# Substitutions in a minibinder directed at a Helicobacter equorum sulfatase domain protein

Target, a sulfatase N-terminal domain-containing protein from Helicobacter equorum: MLKAKKPTFIMMLTISNHPPFATPKSFKTPEYALDSVMPLFTSKDPQRVRLATEAFTYASDAFGNFVSAIRHNPMLKDNVIIGASGDHLCRDMKQGANIALDHSVPFYLYIPTAIAKDLNFNPDTLGSHKDIFPTLYALSLQEYNFLSLGGRNLFDTNAKDTYTFAYNEAVWIDKDGIYPLGLDTGFTYITKNGIITPQESFIIPESKKQFIQNYIKLSWWQINYRIYGENTQK

Starting minibinder, 81 residues: MKLDYKVKNFFELVENLNEILKKAGIDSEQTELGSDQKVLKAKKGFLMILIFKDKETGKKNIIIIEFDEKTGEYEVVDVIK

Predicted starting complex, target first:
């Protein structure tokens, strides 16, 4: 990477923070009270909870050290953009109190100061995984058009409301509410410091359910083409 | 049958799906988009073969939409009733 003379994109997938939760034997986990963590998990096995907690700590520490190494490198600190996100909540953890939080993952951005100073960011804006690449391209590319499946640049303060939504396999969230998929009850919400909190319940209109289902069904069409369609040419 | 119906992006395709059905002579309240998906390579990109099933009769109606990889646009290119 340090010897690259052209723009470079690197994508990495980590594996330690997944069952069986393996970490290097040399990693020293900071002290924590297992009793304070146990209530957050569905498992009653202290060893499983300990392994999952230590794997999360290891992955987080490794990511922090990586970002720190870049920030302290004069050759990289002004030339690298880093985006990092989880894929889903740990399946061993309890859910139910806040459906939006239960399906939220962090999205961390490291952005060189020269770029970041000119950005306007609304920490209460809606976003999900579909918005990661449009955002990274807007920060790093100037003359490239990107076609996305309804994703947007999260720093675009002029984005249409119709493009300002978030979803995964279990929930859809837009300006009008939180819509659990396959259920009849949605919620209004407030957003504070990027945290979405459900408020009043309402009955989801059938037209809204149909729109969401059609979006998801049709988006799988484009994904299936990208994965399998080019292979059928042969 | 050909509709001369084009939309500028994927979200507009989903948003206007009921209008496309109406122009094709298909009652959108009596039909439901199926879960089956077909992928076909086309000259401009790919074809989406959308199968709609009548809720009462089970009759299938098909709308074929071409995605243009250069423009990002979707065009209805056939209707099979």
């Amino acid at each position: 990477m340090l010897k690259a003379k052209k723009p470079t994109f690197i994508m990495m997938l980590t594996i330690s923070n997944h069952p069986p939760f393996a970490t290097p034997k040399s990693f020293k986990t900071p002290e924590y009270a297992l009793d304070s963590v146990m209530p957050l998990f569905t498992s009653k096995d202290p060893q499983r909870v300990r392994l999952a907690t230590e794997a999360f700590t290891y992955a987080s520490d490794a990511f922090g050290n990586f970002v720190s190494a870049i920030r302290h490198n004069p050759m990289l600190k002004d030339n690298v953009i880093i985006g990092a996100s989880g894929d889903h909540l740990c399946r061993d953890m309890k859910q139910g109190a806040n459906i939006a939080l239960d399906h939220s993952v962090p999205f961390y951005l490291y952005i060189p100061t020269a770029i970041a100073k000119d950005l306007n960011f609304n920490p209460d804006t809606l976003g999900s995984h579909k918005d990661i690449f449009p955002t990274l391209y807007a920060l790093s590319l100037q003359e490239y058009n990107f076609l996305s499946l309804g994703g947007r640049n999260l720093f675009d303060t002029n984005a249409k409301d119709t493009y300002t939504f978030a979803y995964n396999e279990a929930v859809w969230i837009d300006k009008d509410g939180i819509y659990p998929l396959g259920l009849d009850t949605g919620f209004t919400y407030i957003t504070k410091n990027g945290i979405i909190t459900p408020q009043e319940s309402f009955i989801i209109p059938e037209s809204k359910k149909q729109f969401i289902q059609n979006y998801i069904k049709l988006s799988w069409w484009q994904i299936n083409y990208r994965i399998y369609g080019e292979n059928t040419q042969k | 049958m050909k509709l001369d119906y084009k939309v500028k992006n994927f979200f507009e395709l989903v948003e206007n799906l009921n209008e496309i059905l109406k122009k094709a002579g298909i009652d959108s309240e009596q039909t439901e988009l199926g879960s089956d998906q077909k992928v076909l390579k086309a000259k401009k990109g790919f074809l989406m073969i959308l199968i709609f099933k009548d809720k009462e009769t089970g009759k299938k109606n098909i709308i074929i939409i071409e995605f243009d990889e250069k423009t990002g646009e979707y065009e209805v290119v056939d209707v099979i009733k």

The site centered on a helical stretch of the target from F211 to Y225, with neighboring loops that included L147–L149, D161–F165 and Q233. The binder faced it with helix 1, several strands and their loops. Below, residues numbered up to 81 belong to the binder, and those above 100 to the target.

All structures and binding effects described here were computed, not measured. Each step modified the best design so far, called the template, and substitutions were carried forward only where stated.

## Strands and helix 1 against the target helix

Step 1 combined G45P, at a loop glycine with no persistent target contact, and L50V, at a strand 4 leucine that lay against L218. Predicted affinity decreased. The variant could not be placed reliably on the target. Valine may have been too short to reach L218, or proline may have strained a loop suited to glycine.

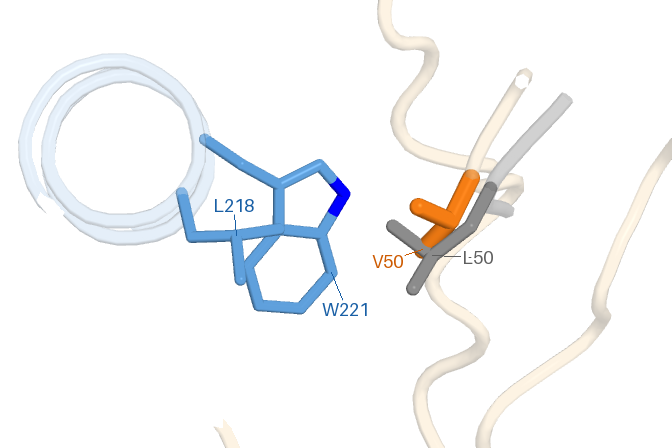
L50V near target L218 and W221, with the old side chain in gray, the new one in orange and target residues in blue. Dashes in these pictures mark polar contacts in a single prediction; the text counts only contacts that most of the models share.

Step 2 introduced E15P and L33Y. E15, in helix 1, grazed T162 and F211, while L33, in strand 2, contacted K217 and L218 and made a backbone hydrogen bond to K217. The pair was strongly disfavored by the calculation, and no dependable binding mode emerged. Proline lacks the amide hydrogen that a helix needs, and tyrosine may have crowded the target helix, so either could have been responsible.

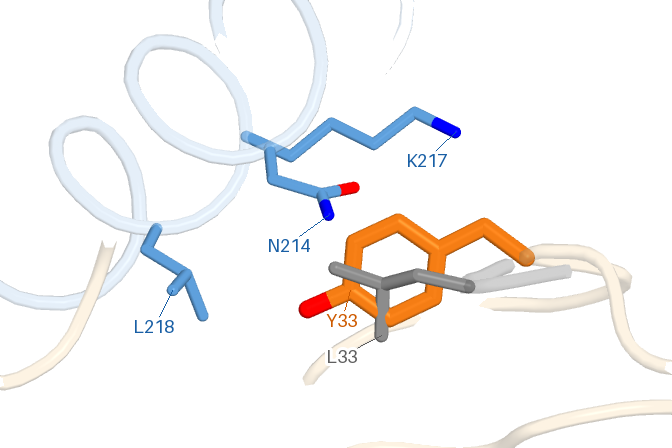
L33Y with target N214, K217 and L218, the variant superimposed on the earlier design's pose.

In step 3, K41F replaced a strand 3 lysine that rested against Q233. The variant was predicted to bind worse, and its position on the target was uncertain. A flexible, charged side chain may suit this polar edge better than a phenyl ring does.

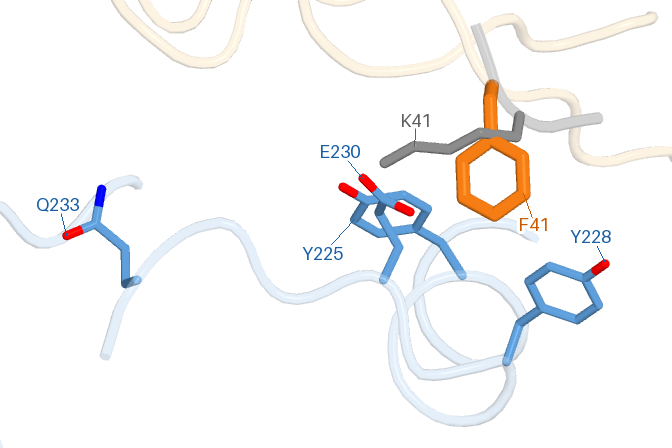
K41F beside target Y225, Y228, E230 and Q233.

Step 4 made M48L in strand 4, where methionine touched W221. The substitution was predicted to be tolerated, with essentially no change, and was not adopted. Leucine made no lasting target contact, and the contacts of L13 with L218 and Q37 with W220 also disappeared, suggesting that these interactions contributed little in this template.

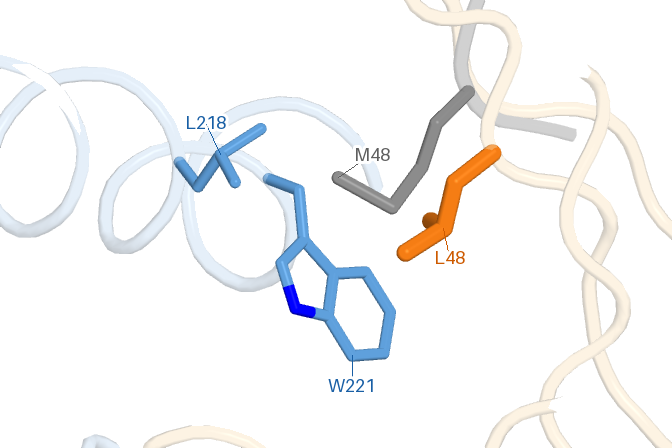
M48L near target L218 and W221.

Step 5 paired L13I in helix 1 with L50Q in strand 4; both leucines had contacted L218. The calculation disfavored the variant. Q50 still reached L218, but I13 did not, and the binder shifted: F10 left Y215 and S219, F11 met W172, and E12 replaced N9 as the hydrogen-bond partner of Y163. A polar amide and a β-branched side chain may together have covered the nonpolar L218 less well.

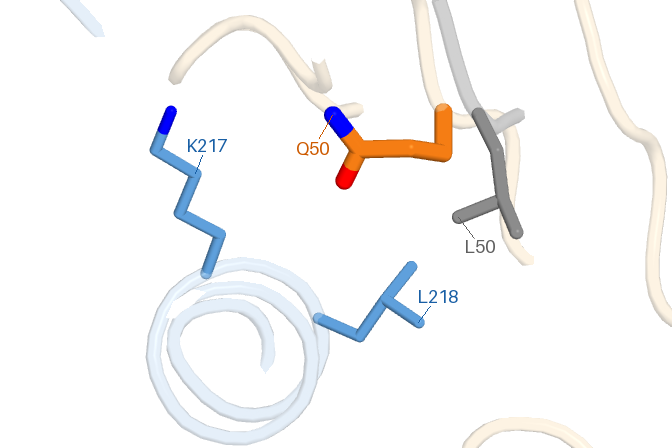
L50Q with target K217 and L218, the old binder superimposed on the new pose.

## The target loop around L147 and L149

Step 6 tested G72F in strand 6, where glycine made only glancing contact with L147. Predicted affinity increased, and the variant became the template. The new ring lay against N145, F146 and L147, and L50 gained contact with W221. Phenylalanine probably extended the interface over a largely hydrophobic patch that glycine had left uncovered.

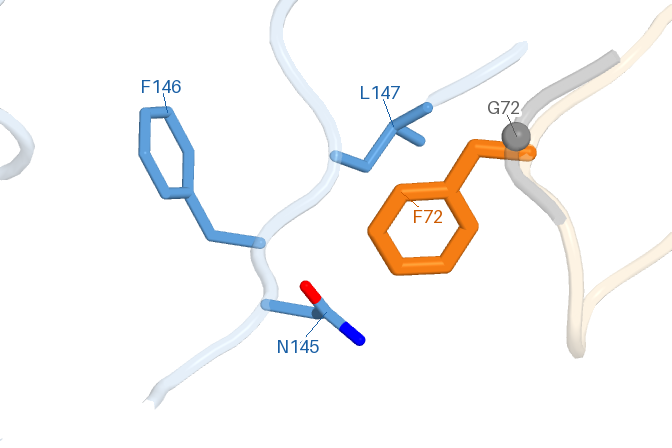
G72F beside target N145, F146 and L147.

Step 7 combined F10L and T31N. F10, in helix 1, sat among L149, Y215, L218 and S219, whereas T31, in strand 2, scarcely reached Q210. The pair was favored by the calculation and carried forward. L10 gave up L149 but kept the helical contacts, N31 had no regular partner, and new packing appeared between N9 and Y163 and between L33 and N214. The smaller leucine may have let the binder settle more closely, although its effect was not separated from that of T31N.

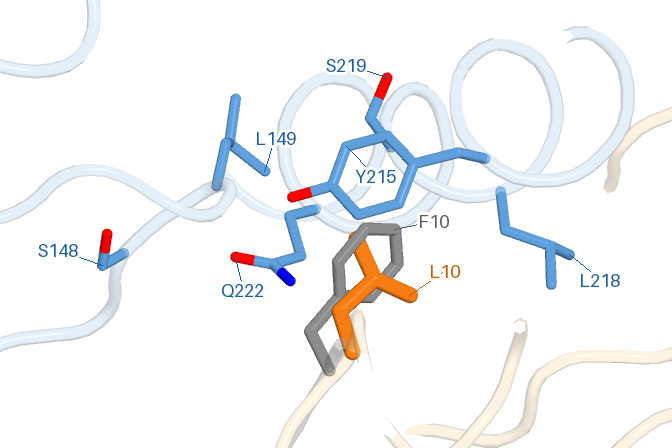
F10L among target L149, Y215, L218, S219 and Q222.

## The binder strands and the surface around W221

Step 8 introduced K38A in strand 3 and F46N in strand 4. K38 had brushed W221, and F46 had rested on Y225. The combination was predicted to be severely damaging. A38 remained marginal to W221, N46 hardly reached Y225, and F72 lost F146, although F67 gained W221. Loss of nonpolar cover for the tyrosine ring was a plausible cause, but removing the lysine may also have mattered.

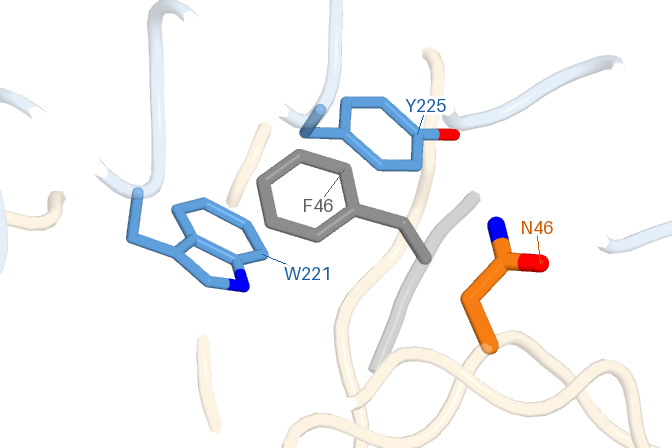
F46N near target W221 and Y225.

In step 9, F67L altered a strand 5 residue in contact with L147. Predicted affinity fell. Leucine still touched L147, and K70 gained a backbone hydrogen bond to N145, so the contacts did not explain the decrease.

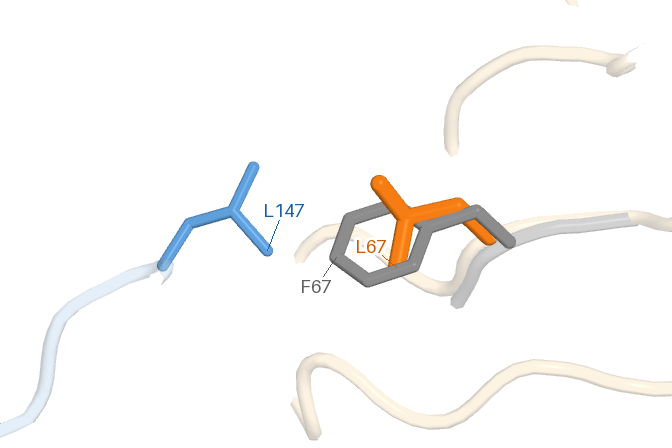
F67L beside target L147.

Step 10 made N18M in helix 1 and K38T in strand 3, at residues that had only skimmed Q210 and W221, respectively. The variant was predicted to bind far worse. M18 lightly touched Q210 and N214, and T38 had no stable contact. The binder moved, bringing M1, L3 and Y5 against I115, L139 and A138 while L10 left Y215, L218 and S219. Losing this packing probably outweighed the gains, though it was unclear why peripheral substitutions displaced the binder.

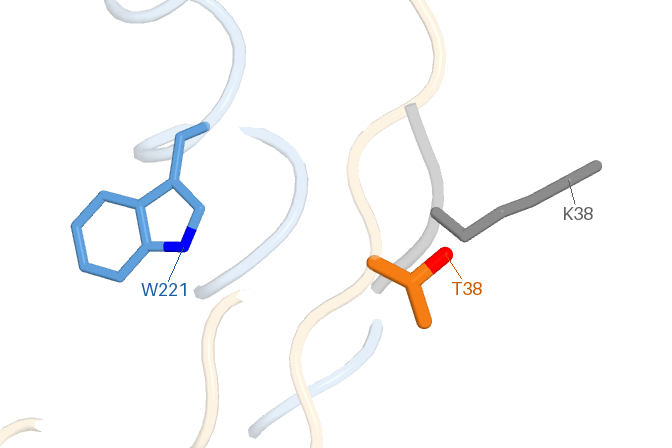
K38T near target W221.

Step 11 paired D27S, at a loop residue without sustained target contact, with K38R, at the lysine bordering W221. The pair was predicted to be advantageous and entered the template. S27 stayed free of the target, and R38 lightly touched W221, N231 and T232. G34 gained a backbone hydrogen bond to K217, and M48 moved from W221 to Q222. Arginine's reach toward the polar loop may have helped, as may the removal of a negative charge at position 27.

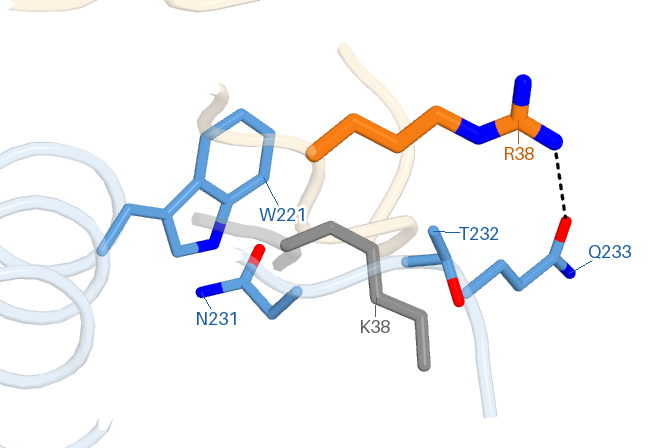
K38R with target W221, N231, T232 and Q233.

Step 12 tested R38F, replacing the arginine that skirted W221, N231 and T232. This substitution was disfavored by the calculation. F38 formed a backbone hydrogen bond to W221, and Q37 exchanged W221 for W220 and the K217 backbone, but the G34 bond to K217 and the contact of F46 with Q222 were lost. Made alone, the change suggested that position 38 prefers a long cationic side chain, consistent with the alanine and threonine variants.

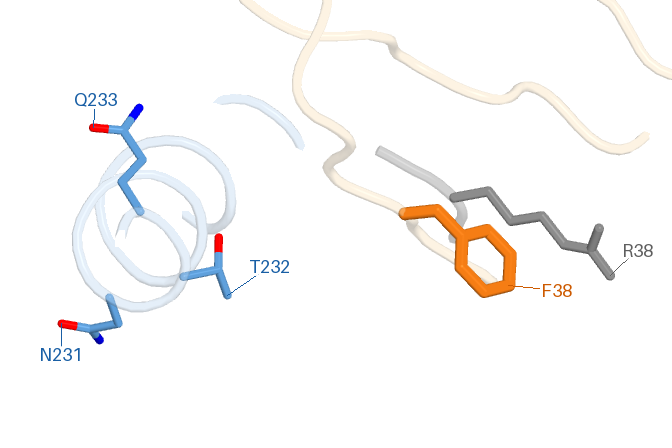
R38F beside target N231, T232 and Q233.

## Helix 1 and the surface from Y163 to L218

Step 13 combined V14P and V39L. V14, in helix 1, lay against F211, N214 and Y215, and V39, in strand 3, against W221 and Y225. Predicted affinity decreased sharply, and the complex could not be modelled with confidence. Proline probably distorted the helix at a central contact, although the larger leucine may also have fitted poorly against the aromatic rings.

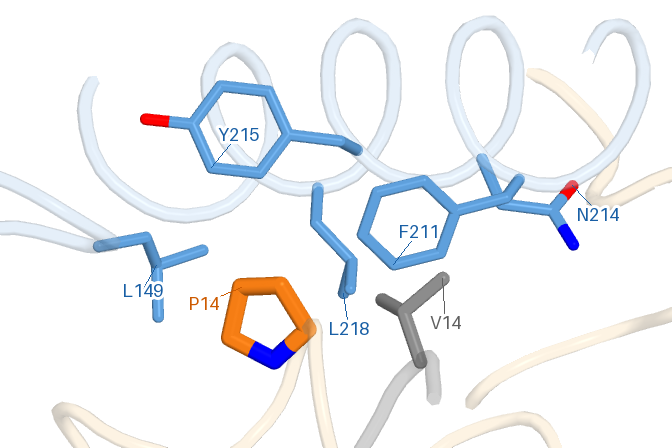
V14P among target F211, N214, Y215 and L218.

Step 14 introduced L17I and L33A. L17, in helix 1, touched N214; L33 contacted N214, K217 and L218 and bonded to K217 through its backbone. The calculation strongly disfavored the pair and yielded no reliable placement. Alanine would remove much of the packing at position 33. Together with step 2, this hinted that a leucine-sized residue fits best there, but each result was confounded by a substitution in helix 1.

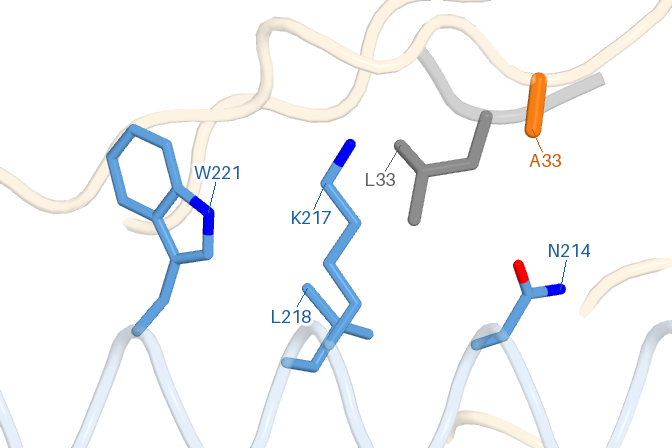
L33A with target N214, K217, L218 and W221.

Step 15 made F11L and D36G. F11 occupied a mostly aromatic pocket formed by T162, F165, F211 and Y215, while the loop residue D36 grazed W221 and Q233. The variant was predicted to bind much worse. L11 kept the pocket contacts and added Y163, and G36 had no consistent partner. The binder shifted, however: Y5 and V7 met the target, L10 left Y215 and S219, and G34 lost its bond to K217. Leucine may have filled the pocket less fully, or glycine may have loosened the loop.

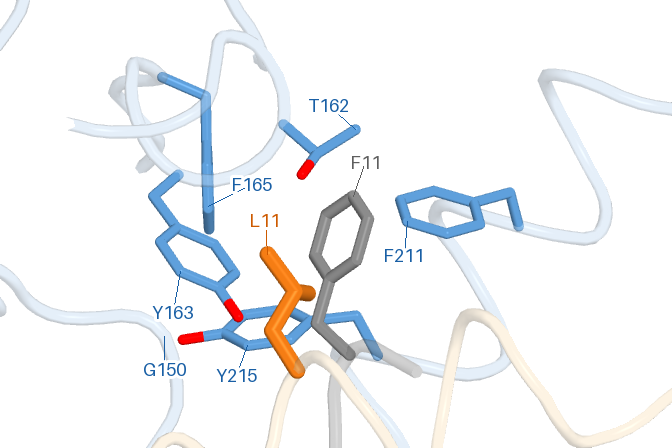
F11L among target T162, Y163, F165, F211 and Y215.

Step 16 paired L10I, at the leucine contacting Y215, L218 and S219, with D36L, at the aspartate on the fringe of W221 and Q233. A large decrease in predicted affinity followed. I10 retained L218 and S219 but traded Y215 for L149, and L36 did not engage the target. Branching at the β-carbon may suit position 10 poorly. Because steps 15 and 16 both removed D36, a role for aspartate in shaping its loop was also possible.

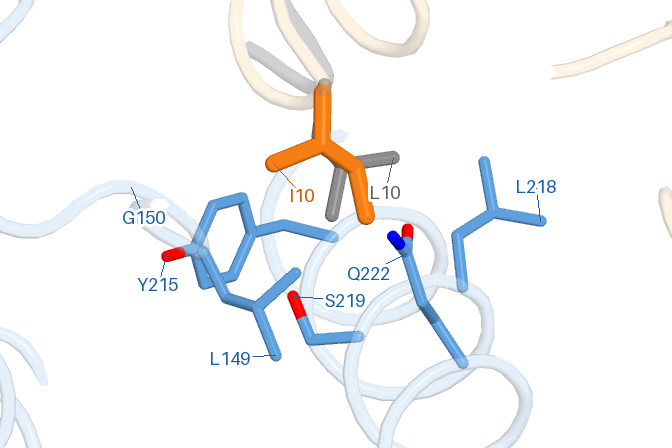
L10I among target L149, Y215, L218 and S219.

In step 17, N9F replaced the loop asparagine just before helix 1, which both touched Y163 and hydrogen-bonded to it. The substitution was predicted to be highly damaging. F9 found no stable contact, and the binder was repositioned, separating L10 from L218 and G34 from K217. A new salt bridge between E32 and K217 and added packing on W221 did not compensate. Asparagine probably helped to orient helix 1 through polar interactions that a phenyl ring cannot make.

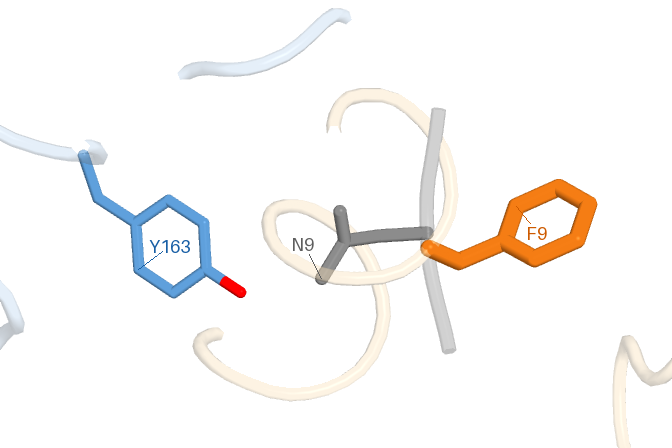
N9F beside target Y163.

## Strand 4 and Y225

Step 18 combined Q30N, at a loop residue with no regular target contact, and F46L, at the phenylalanine that now lay against Q222, Y225 and R226. The variant was predicted to bind better and became the template. N30 remained unengaged, and L46 contacted only Y225. Q37 gained packing with N224, M48 with L218 and F72 with S148, while F67 lost L147 and F72 lost F146. Unlike asparagine in step 8, leucine preserved nonpolar cover of Y225, and its smaller size may have let neighbors settle. A contribution from Q30N could not be excluded.

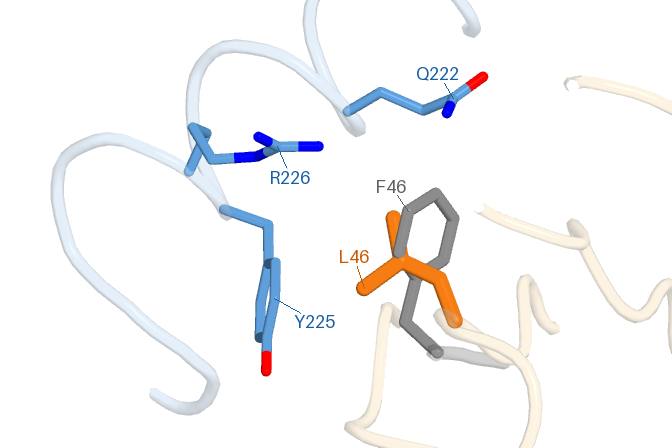
F46L with target Q222, Y225 and R226.

## The whole interface

The best design came from step 18 and carried F10L, D27S, Q30N, T31N, K38R, F46L and G72F. It was predicted to bind far better than the starting minibinder, and its interface was modelled with confidence.

Final sequence: MKLDYKVKNLFELVENLNEILKKAGISSENNELGSDQRVLKAKKGLLMILIFKDKETGKKNIIIIEFDEKTFEYEVVDVIK

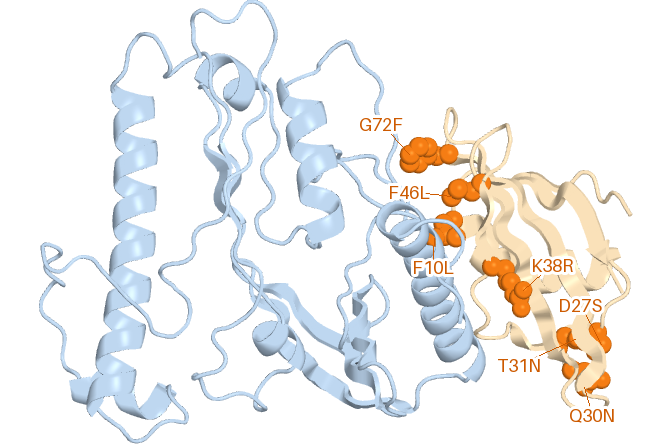
The final complex, with the target in pale blue, the binder in pale orange and side chains that differ from the start as orange spheres.

The predictions favored a binder that covered the target helix with closely fitting nonpolar side chains. In helix 1, this meant leucine at position 10 against Y215 and L218, phenylalanine at 11 in the aromatic pocket, and V14 and L17 near N214. On the strands, L33 and L50 covered L218, V39 met W221 and Y225, and L46 also lay on Y225. Most of these preferences were inferred from paired substitutions and remained tentative.

Single substitutions gave firmer support to asparagine at 9 for its bond to Y163, phenylalanine at 72 against the L147 loop, phenylalanine over leucine at 67, and cationic residues over phenylalanine at 38 and 41. Position 48 accepted methionine or leucine. Hydrogen bonds from the L33 and G34 backbone to K217, from Q37 to N224, from the K41 backbone to E230 and from Y74 to Q222 completed the modelled interface.

The calculations argued against proline in helix 1, polar replacements at 46 and 50, large size changes at 33, isoleucine at 10 and removal of D36, each with the same caution about pairing. Added aromatic bulk was favored where it reached uncovered hydrophobic surface, and disfavored where it replaced polar residues at the rim.